The target is a protein kinase domain-containing protein from Poales.

Target sequence: MGGRPSMEGDVYSYGILLLEIFTGVSPTDERLRDSVSLHKHVEIAYPEQVMDIIDTKLFSTVNREANTYASENVFGCLLLVIQCGLLCSKESPKERITIKDAVKELNSAWKKLLG

Starting minibinder: PPPPRRAEAEQEELARQAIQATVRLVRGLFEAALSPPPPELLARTMRRIREAAEAEPIDPKRPARYLRGFRAKVLEIVREARAQ

Structure prediction before any mutation:
């Protein structure tokens, strides 16, 4: 059956898009090395160094927040969002989560943010 | 498998939900990450960000166009707010 692409193929693209939105790094960014994809760049930082790769233009005060509750919820939310992007963009298509699973994970990240 | 028309409608709804969840997270994380600004500045900034999210209808077939556009608008709003 020719015609329209399925969301299964689109889940990879959505995963890369999530990583771009929250890191501020384009998948074609010149800062990425020739053999390092955005997925790999983020995967290397996840989970211990995620705060080093988050977009500081949008979320610059996240690293300055002194409130422990806010910091824990914000950090936990960001970890879940980045994890979702990585799970959507795994190299092997059959290892990728579905877009339905991604919605569940993003809703879980929101709940973590609310505490 | 469901008929193509029903499957397409379900996929479009899920894509819309994913985009909405992403927008909500960007807005919420920005708000939570701010140093406590004057309440009026915060309210005005968050209003502009919400209006940017609503400025164009979500096209679930083009998530990148929507989300990159939304992010660009948010960055502009933040830049202008900091200049004041």

All structures and binding effects here are computed, not measured, and may be mistaken.

Problem 1. I need a binder at least as good as the starting one. Does a variant with p.Leu14Glu in helix 1 and p.Arg68Asn in helix 3 clear that bar?

Solution. No, it is predicted to fall short. Binder Leu14 rests against target Ile99 and Lys100, whereas glutamate keeps only the lysine. Binder Arg68 touches target Leu17 and forms a salt bridge with Glu20; the shorter, neutral asparagine does neither. Either loss could matter. The start remains the working design.

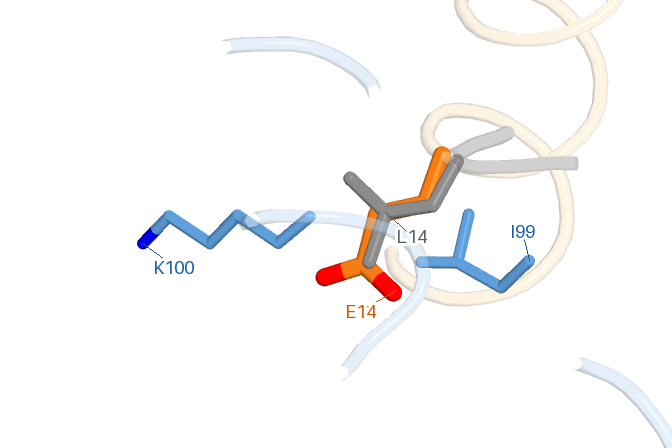
Binder p.Leu14Glu beside target Ile99 and Lys100, with the old side chain gray, the new one orange and target residues blue. Here and below, any dashes link polar atoms that lie close in one sampled model; some don't hold up in repeat predictions, and the text doesn't count them.

Problem 2. Any binding penalty from p.Arg24Val and p.Val26Ala, both in helix 1?

Solution. Yes, a large predicted penalty, and both are dropped. Binder Arg24 hydrogen-bonds to target Asn107 and lies against Trp110, while binder Val26 meets target Phe22. Smaller side chains may leave these aromatic rings uncovered, but the variant cannot be placed reliably.

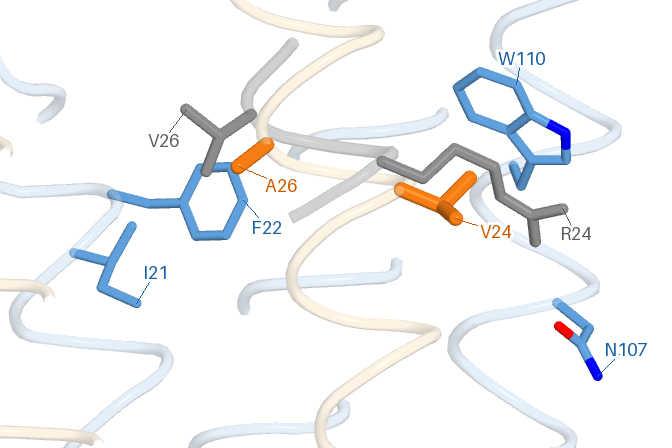
Binder p.Arg24Val and p.Val26Ala with target Phe22, Asn107 and Trp110.

Problem 3. Do p.Thr22Arg and p.Val26Leu in helix 1 weaken or strengthen binding?

Solution. They weaken predicted binding sharply and are not kept. Binder Thr22 hydrogen-bonds to target Tyr14 and fits against Leu18 and Phe22, the ring that binder Val26 also touches. No dependable pose emerges. Both replacements may crowd this patch, and arginine's charge would be costly to bury.

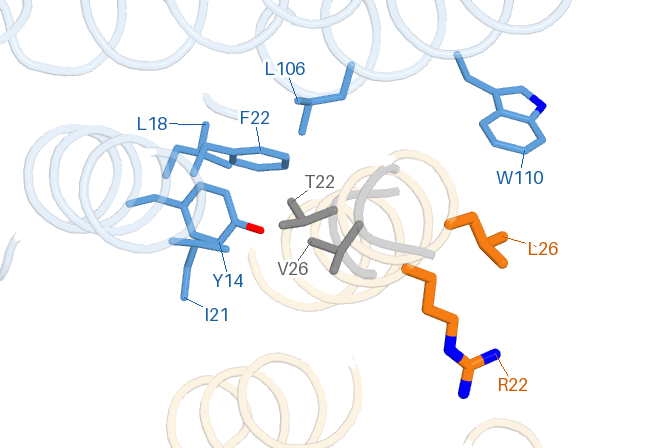
Binder p.Thr22Arg and p.Val26Leu, laid onto the earlier pose, with target Tyr14, Leu18 and Phe22.

Problem 4. Would p.Ala15Ile and p.Ala21Leu in helix 1 make binding weaker than the working design's, or stronger?

Solution. Stronger, the prediction says. Binder Ala21 reaches only target Leu106, while leucine also spans Val103 and Asn107; binder Ile15 just grazes target Ile99. The pose shifts, bringing binder Phe30 against target Leu58 and Phe59, and binder Arg24 loses its hydrogen bond. Fuller nonpolar packing plausibly helps, though neither mutation is tested alone. Both enter the working design.

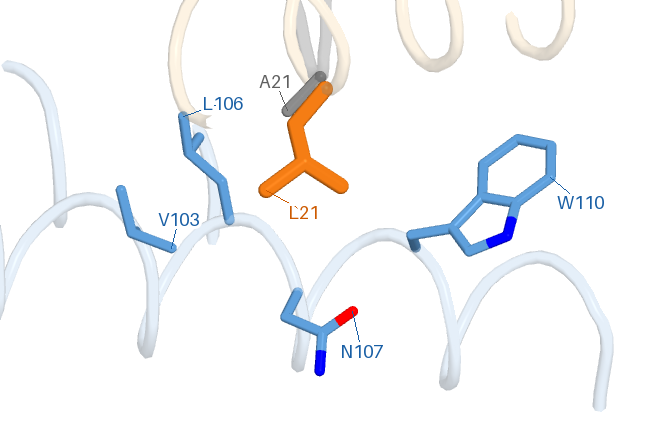
Binder p.Ala21Leu with target Val103, Leu106 and Asn107.

Problem 5. Does a variant with p.Arg24Pro and p.Leu34Arg in helix 1 at least match the working design?

Solution. No, it is predicted to fall far short and is set aside. Proline still touches target Trp110, but lacks a backbone NH and may distort the helix. Binder Leu34 nestles against target residues 60 to 63 and Tyr69, with backbone hydrogen bonds to Ser60; arginine merely brushes target Thr61. Helix strain and lost packing could both contribute.

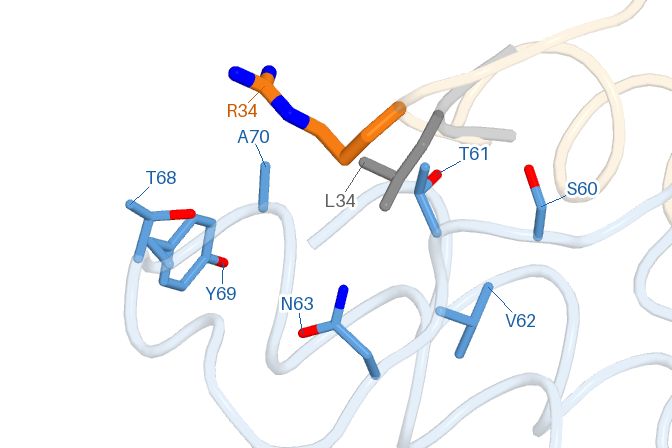
Binder p.Leu34Arg with target Ser60, Thr61, Val62, Asn63 and Tyr69.

Problem 6. Any binding penalty from p.Gln11Ile and p.Gly28Val in helix 1?

Solution. Yes, a heavy computed penalty, so neither stays. Binder position 11 loses its contact with target Met7. Binder Gly28 hardly reaches target Leu113, whereas valine presses on both Leu113 and Trp110. Nearby, binder Leu25 and Leu29 lose target Ala109 and Cys77, respectively, suggesting that the added bulk props the helix away.

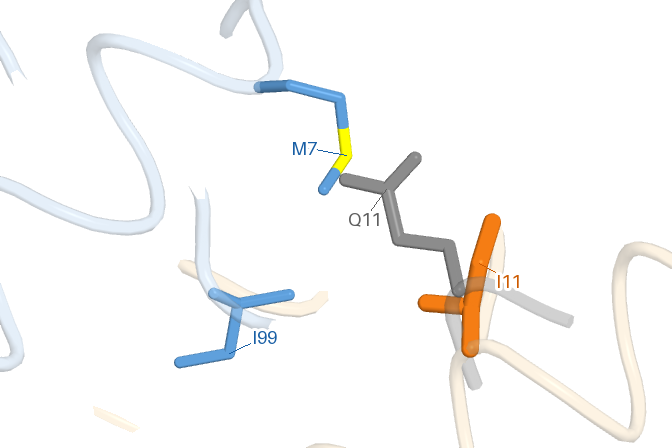
Binder p.Gln11Ile with target Met7 and Ile99.

Problem 7. Do p.Leu25Trp in helix 1 and p.Arg71Trp in helix 3 weaken or strengthen binding?

Solution. They greatly weaken modelled binding and are discarded. Binder Leu25 sits among target Val81, Leu106, Ala109 and Trp110. Binder Arg71 touches target Leu17 and pairs with Glu20. Tryptophan may overfill the first site and cannot form a salt bridge at the second, though the variant gives no trustworthy structure to check.

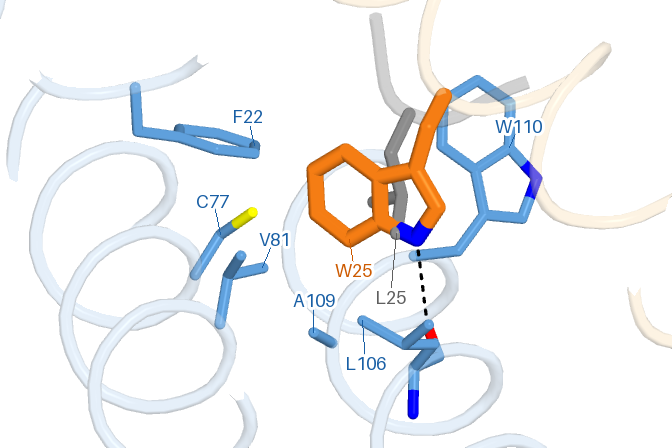
Binder p.Leu25Trp with target Val81, Leu106, Ala109 and Trp110.

Problem 8. Would a variant with p.Ala33Gln in helix 1 and p.Leu67Gln in helix 3 bind more weakly or more strongly?

Solution. Much more weakly, by prediction, so the working design stands. Binder Gln33 keeps alanine's contact with target Phe59 and adds hydrogen bonds to Asn63 and the Leu58 backbone. Binder residue 67 leaves target Asp10 for Pro5, Ser6, Gly9 and Ser13. The pose shifts, and binder Gln17, Leu25 and Leu29 each lose some packing. The new hydrogen bonds, which compete with water, apparently cannot compensate.

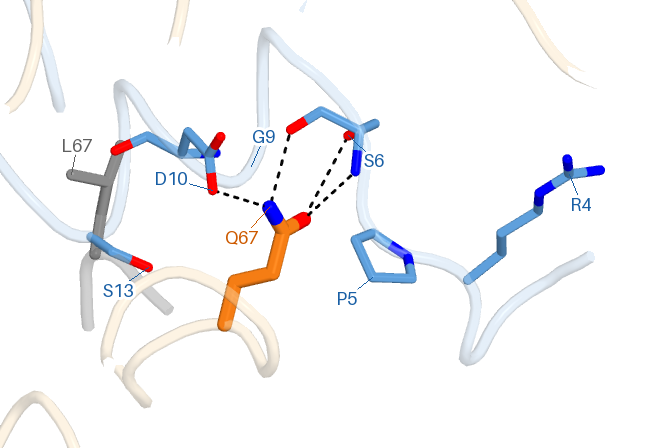
Binder p.Leu67Gln, with the old binder laid onto the new pose, near target Pro5, Ser6, Gly9, Asp10 and Ser13.

Problem 9. I need to match the working design or beat it. Do p.Arg24Trp and p.Val26Arg in helix 1 clear that bar?

Solution. No, they miss it by a wide predicted margin and are dropped. The original residues lie against target Trp110 and Phe22, respectively, and the variant's placement is uncertain. A long, charged arginine seems ill suited to valine's nonpolar site, but the tryptophan may share the blame.

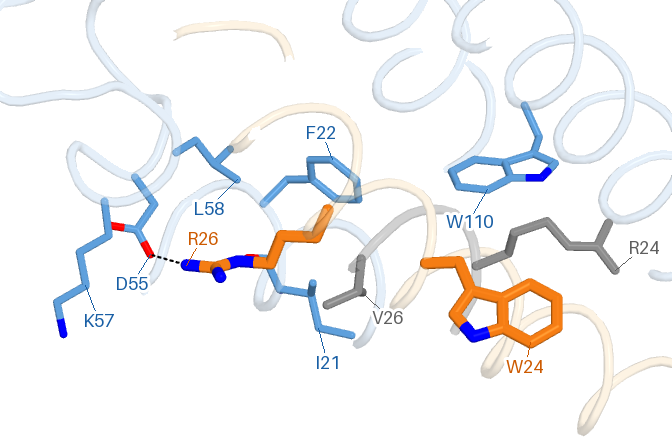
Binder p.Val26Arg and p.Arg24Trp with target Ile21, Phe22, Leu58 and Trp110.

Problem 10. Any binding cost from p.Ile15Arg and p.Leu34Val in helix 1?

Solution. Yes, a cost is predicted, and neither is kept. Binder position 15 trades a light touch on target Ile99 for a salt bridge with Asp10. Binder Val34 retains leucine's contacts and adds target Ala70. The contacts do not explain this step, although valine's lower helix propensity might contribute.

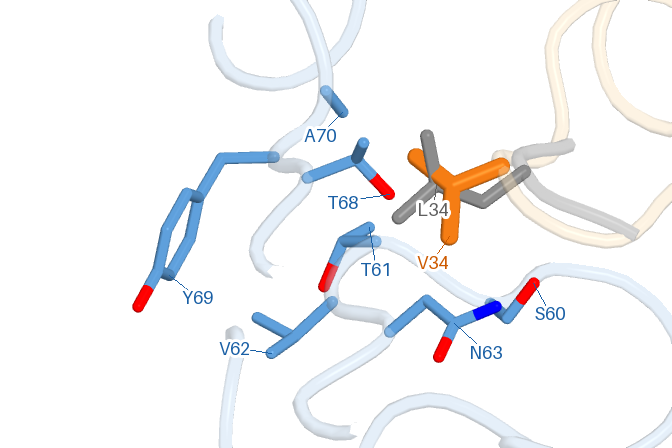
Binder p.Leu34Val with target Ser60, Val62, Tyr69 and Ala70.

Problem 11. Do p.Leu75Phe and p.Ala81Glu in helix 3 weaken or strengthen binding?

Solution. They are expected to weaken it severely and are left behind. Binder residue 75 moves from target Leu17 and Glu20 to Gly24 and Ser26, and binder Glu81 loses alanine's faint contact with target Leu58. Binder Phe30 also parts from target Phe59. The rigid ring or the new charge may disturb how the helices sit.

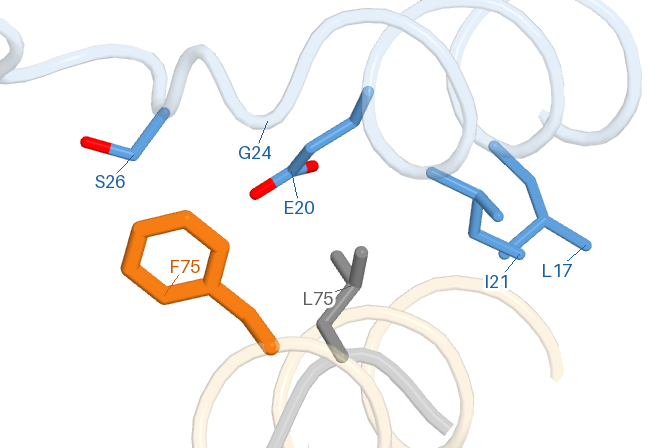
Binder p.Leu75Phe with target Leu17, Glu20, Gly24 and Ser26.

Problem 12. Would binding be weaker or stronger with p.Arg24Tyr and p.Phe30Val in helix 1?

Solution. Stronger, as computed, and both join the working design. Binder position 24 still meets target Trp110, and binder position 30 still meets target Leu58 and Phe59. The pose shifts: binder Leu14, Ile15 and Ile19 gain contacts with target Val103, Ile99 and Tyr14, respectively, while binder Leu34 releases target Ser60. An aromatic partner for the tryptophan, less bulk at position 30, or both may let the helix settle better.

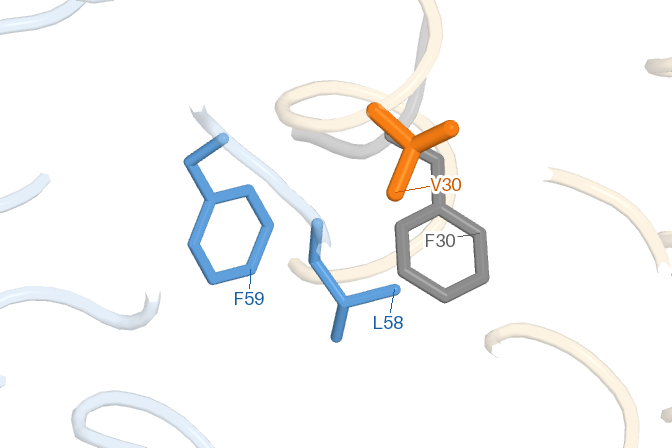
Binder p.Phe30Val with target Leu58 and Phe59.

Problem 13. Is a variant with p.Arg62Asp in a loop and p.Leu75Ala in helix 3 at least as good as the working design?

Solution. Yes, it roughly matches it in predicted binding, but does not replace it. Binder position 62 has no lasting target contact with either charge. Binder Leu75 now lies against target Lys57 and Leu58, while alanine only skims Leu58, suggesting that this packing adds little.

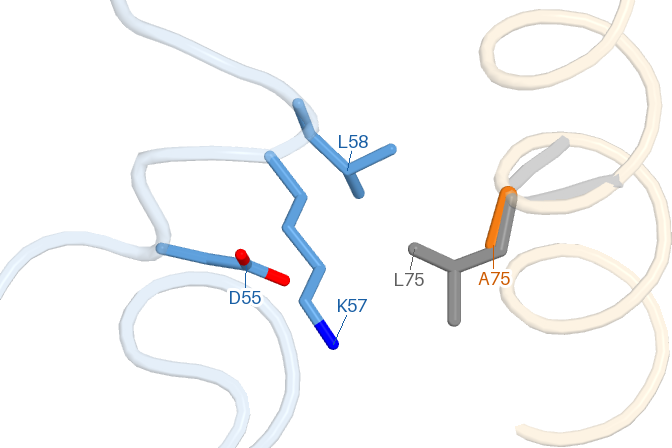
Binder p.Leu75Ala with target Asp55, Lys57 and Leu58.

Problem 14. Any binding penalty from p.Pro37Leu in a loop and p.Arg71Met in helix 3?

Solution. None; the prediction is a bonus, and both are carried forward. Binder Arg71 forms a salt bridge with target Asp55, and both touches target Ile21 and hydrogen-bonds to its backbone. Methionine keeps only the nonpolar contact, perhaps avoiding the cost of stripping water from a charge. Binder residue 37 has no stable target contact before or after, but could act through the loop's shape.

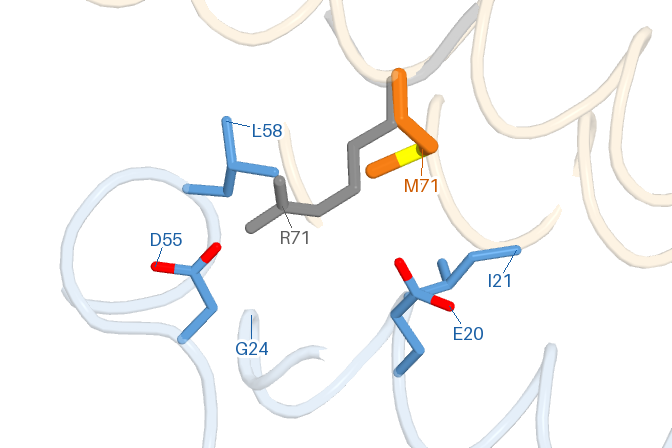
Binder p.Arg71Met with target Glu20, Ile21 and Asp55.

Problem 15. Do p.Gln11Lys and p.Leu25Phe in helix 1 weaken or strengthen binding?

Solution. They weaken predicted binding and are not adopted. Binder Lys11 keeps target Met7 but loses Ile99. Binder Phe25 adds target Phe22 and Cys77 to leucine's contacts, yet binder Ile19 loses target Tyr14 and binder Leu21 loses target Val103. The ring may gain its contacts by displacing the helix.

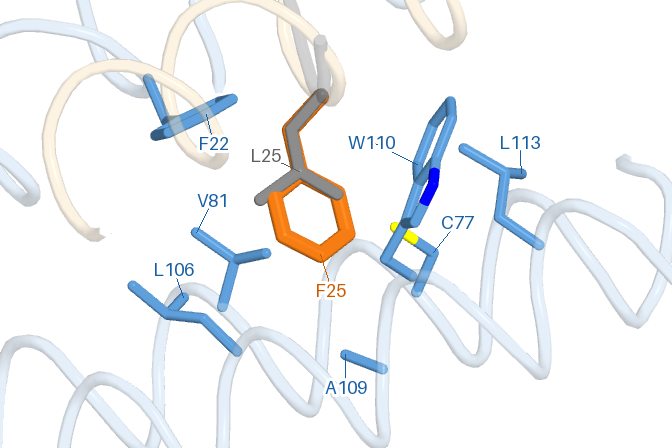
Binder p.Leu25Phe with target Phe22, Cys77, Val81 and Trp110.

Problem 16. Would p.Ala18Ser and p.Leu25Ala in helix 1 make binding weaker or stronger?

Solution. Probably neither; the predictions are roughly equal, and the working design stays. Binder Ser18 preserves alanine's packing and backbone hydrogen bond with target Tyr14. Binder Ala25 only brushes the pocket that leucine fills, including target Val81 and Trp110. Unless serine hides a loss, this site seems to tolerate spare room better than extra bulk.

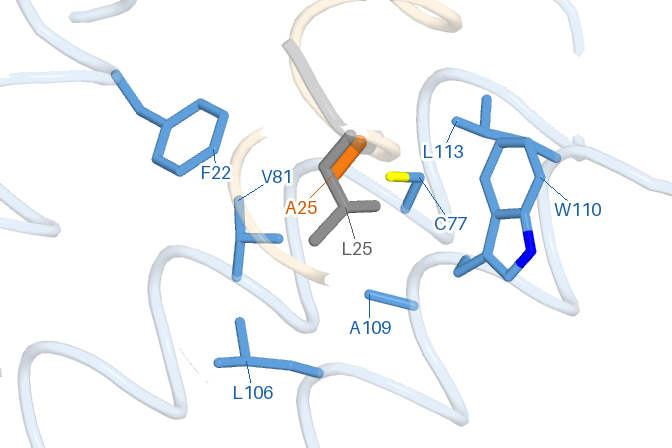
Binder p.Leu25Ala with target Phe22, Val81, Trp110 and Leu113.

The best design in the series comes from step 14, with predicted binding far better than the start's. It carries p.Ala15Ile, p.Ala21Leu, p.Arg24Tyr, p.Phe30Val, p.Pro37Leu and p.Arg71Met.

Final sequence: PPPPRRAEAEQEELIRQAIQLTVYLVRGLVEAALSPLPPELLARTMRRIREAAEAEPIDPKRPARYLRGFMAKVLEIVREARAQ

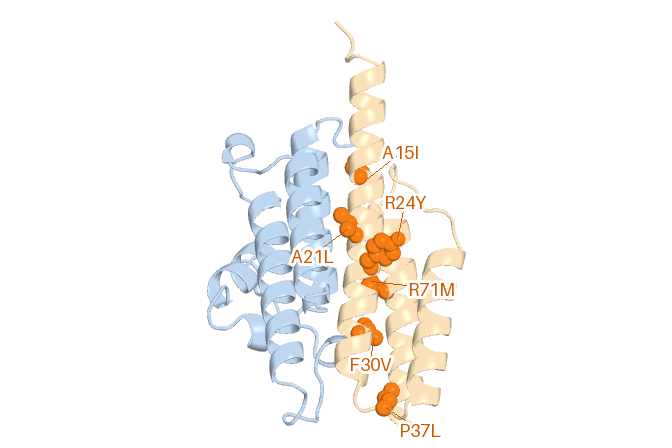
The whole final complex, with the target pale blue, the binder pale orange and side chains that differ from the start as orange spheres.

The predictions favor a largely nonpolar face on binder helix 1, although the mutations come in pairs, so each preference is an inference. Binder Leu14, Ile15 and Leu21 cover the target helix from Ile99 to Asn107, and binder Tyr24 meets target Trp110. Binder Thr22 offers a compact hydrogen-bonding partner to target Tyr14, while binder Val26, Leu29 and Val30 cover the patch around target Phe22 and Phe59. On helix 3, the favored design places Leu67 and uncharged Met71 against target Ile21, and keeps binder Arg68 paired with target Glu20.

The predictions also favor keeping binder Gln11, Gly28, Leu34 and especially Val26, since every variant replacing that valine lacks a reliable pose. Binder positions 25 and 75 accept leucine or alanine, while variants with aromatic rings there fare worse. The same results argue against proline within helix 1, charges at binder positions 14, 15, 22 and 26, and new polar contacts bought at the expense of hydrophobic packing.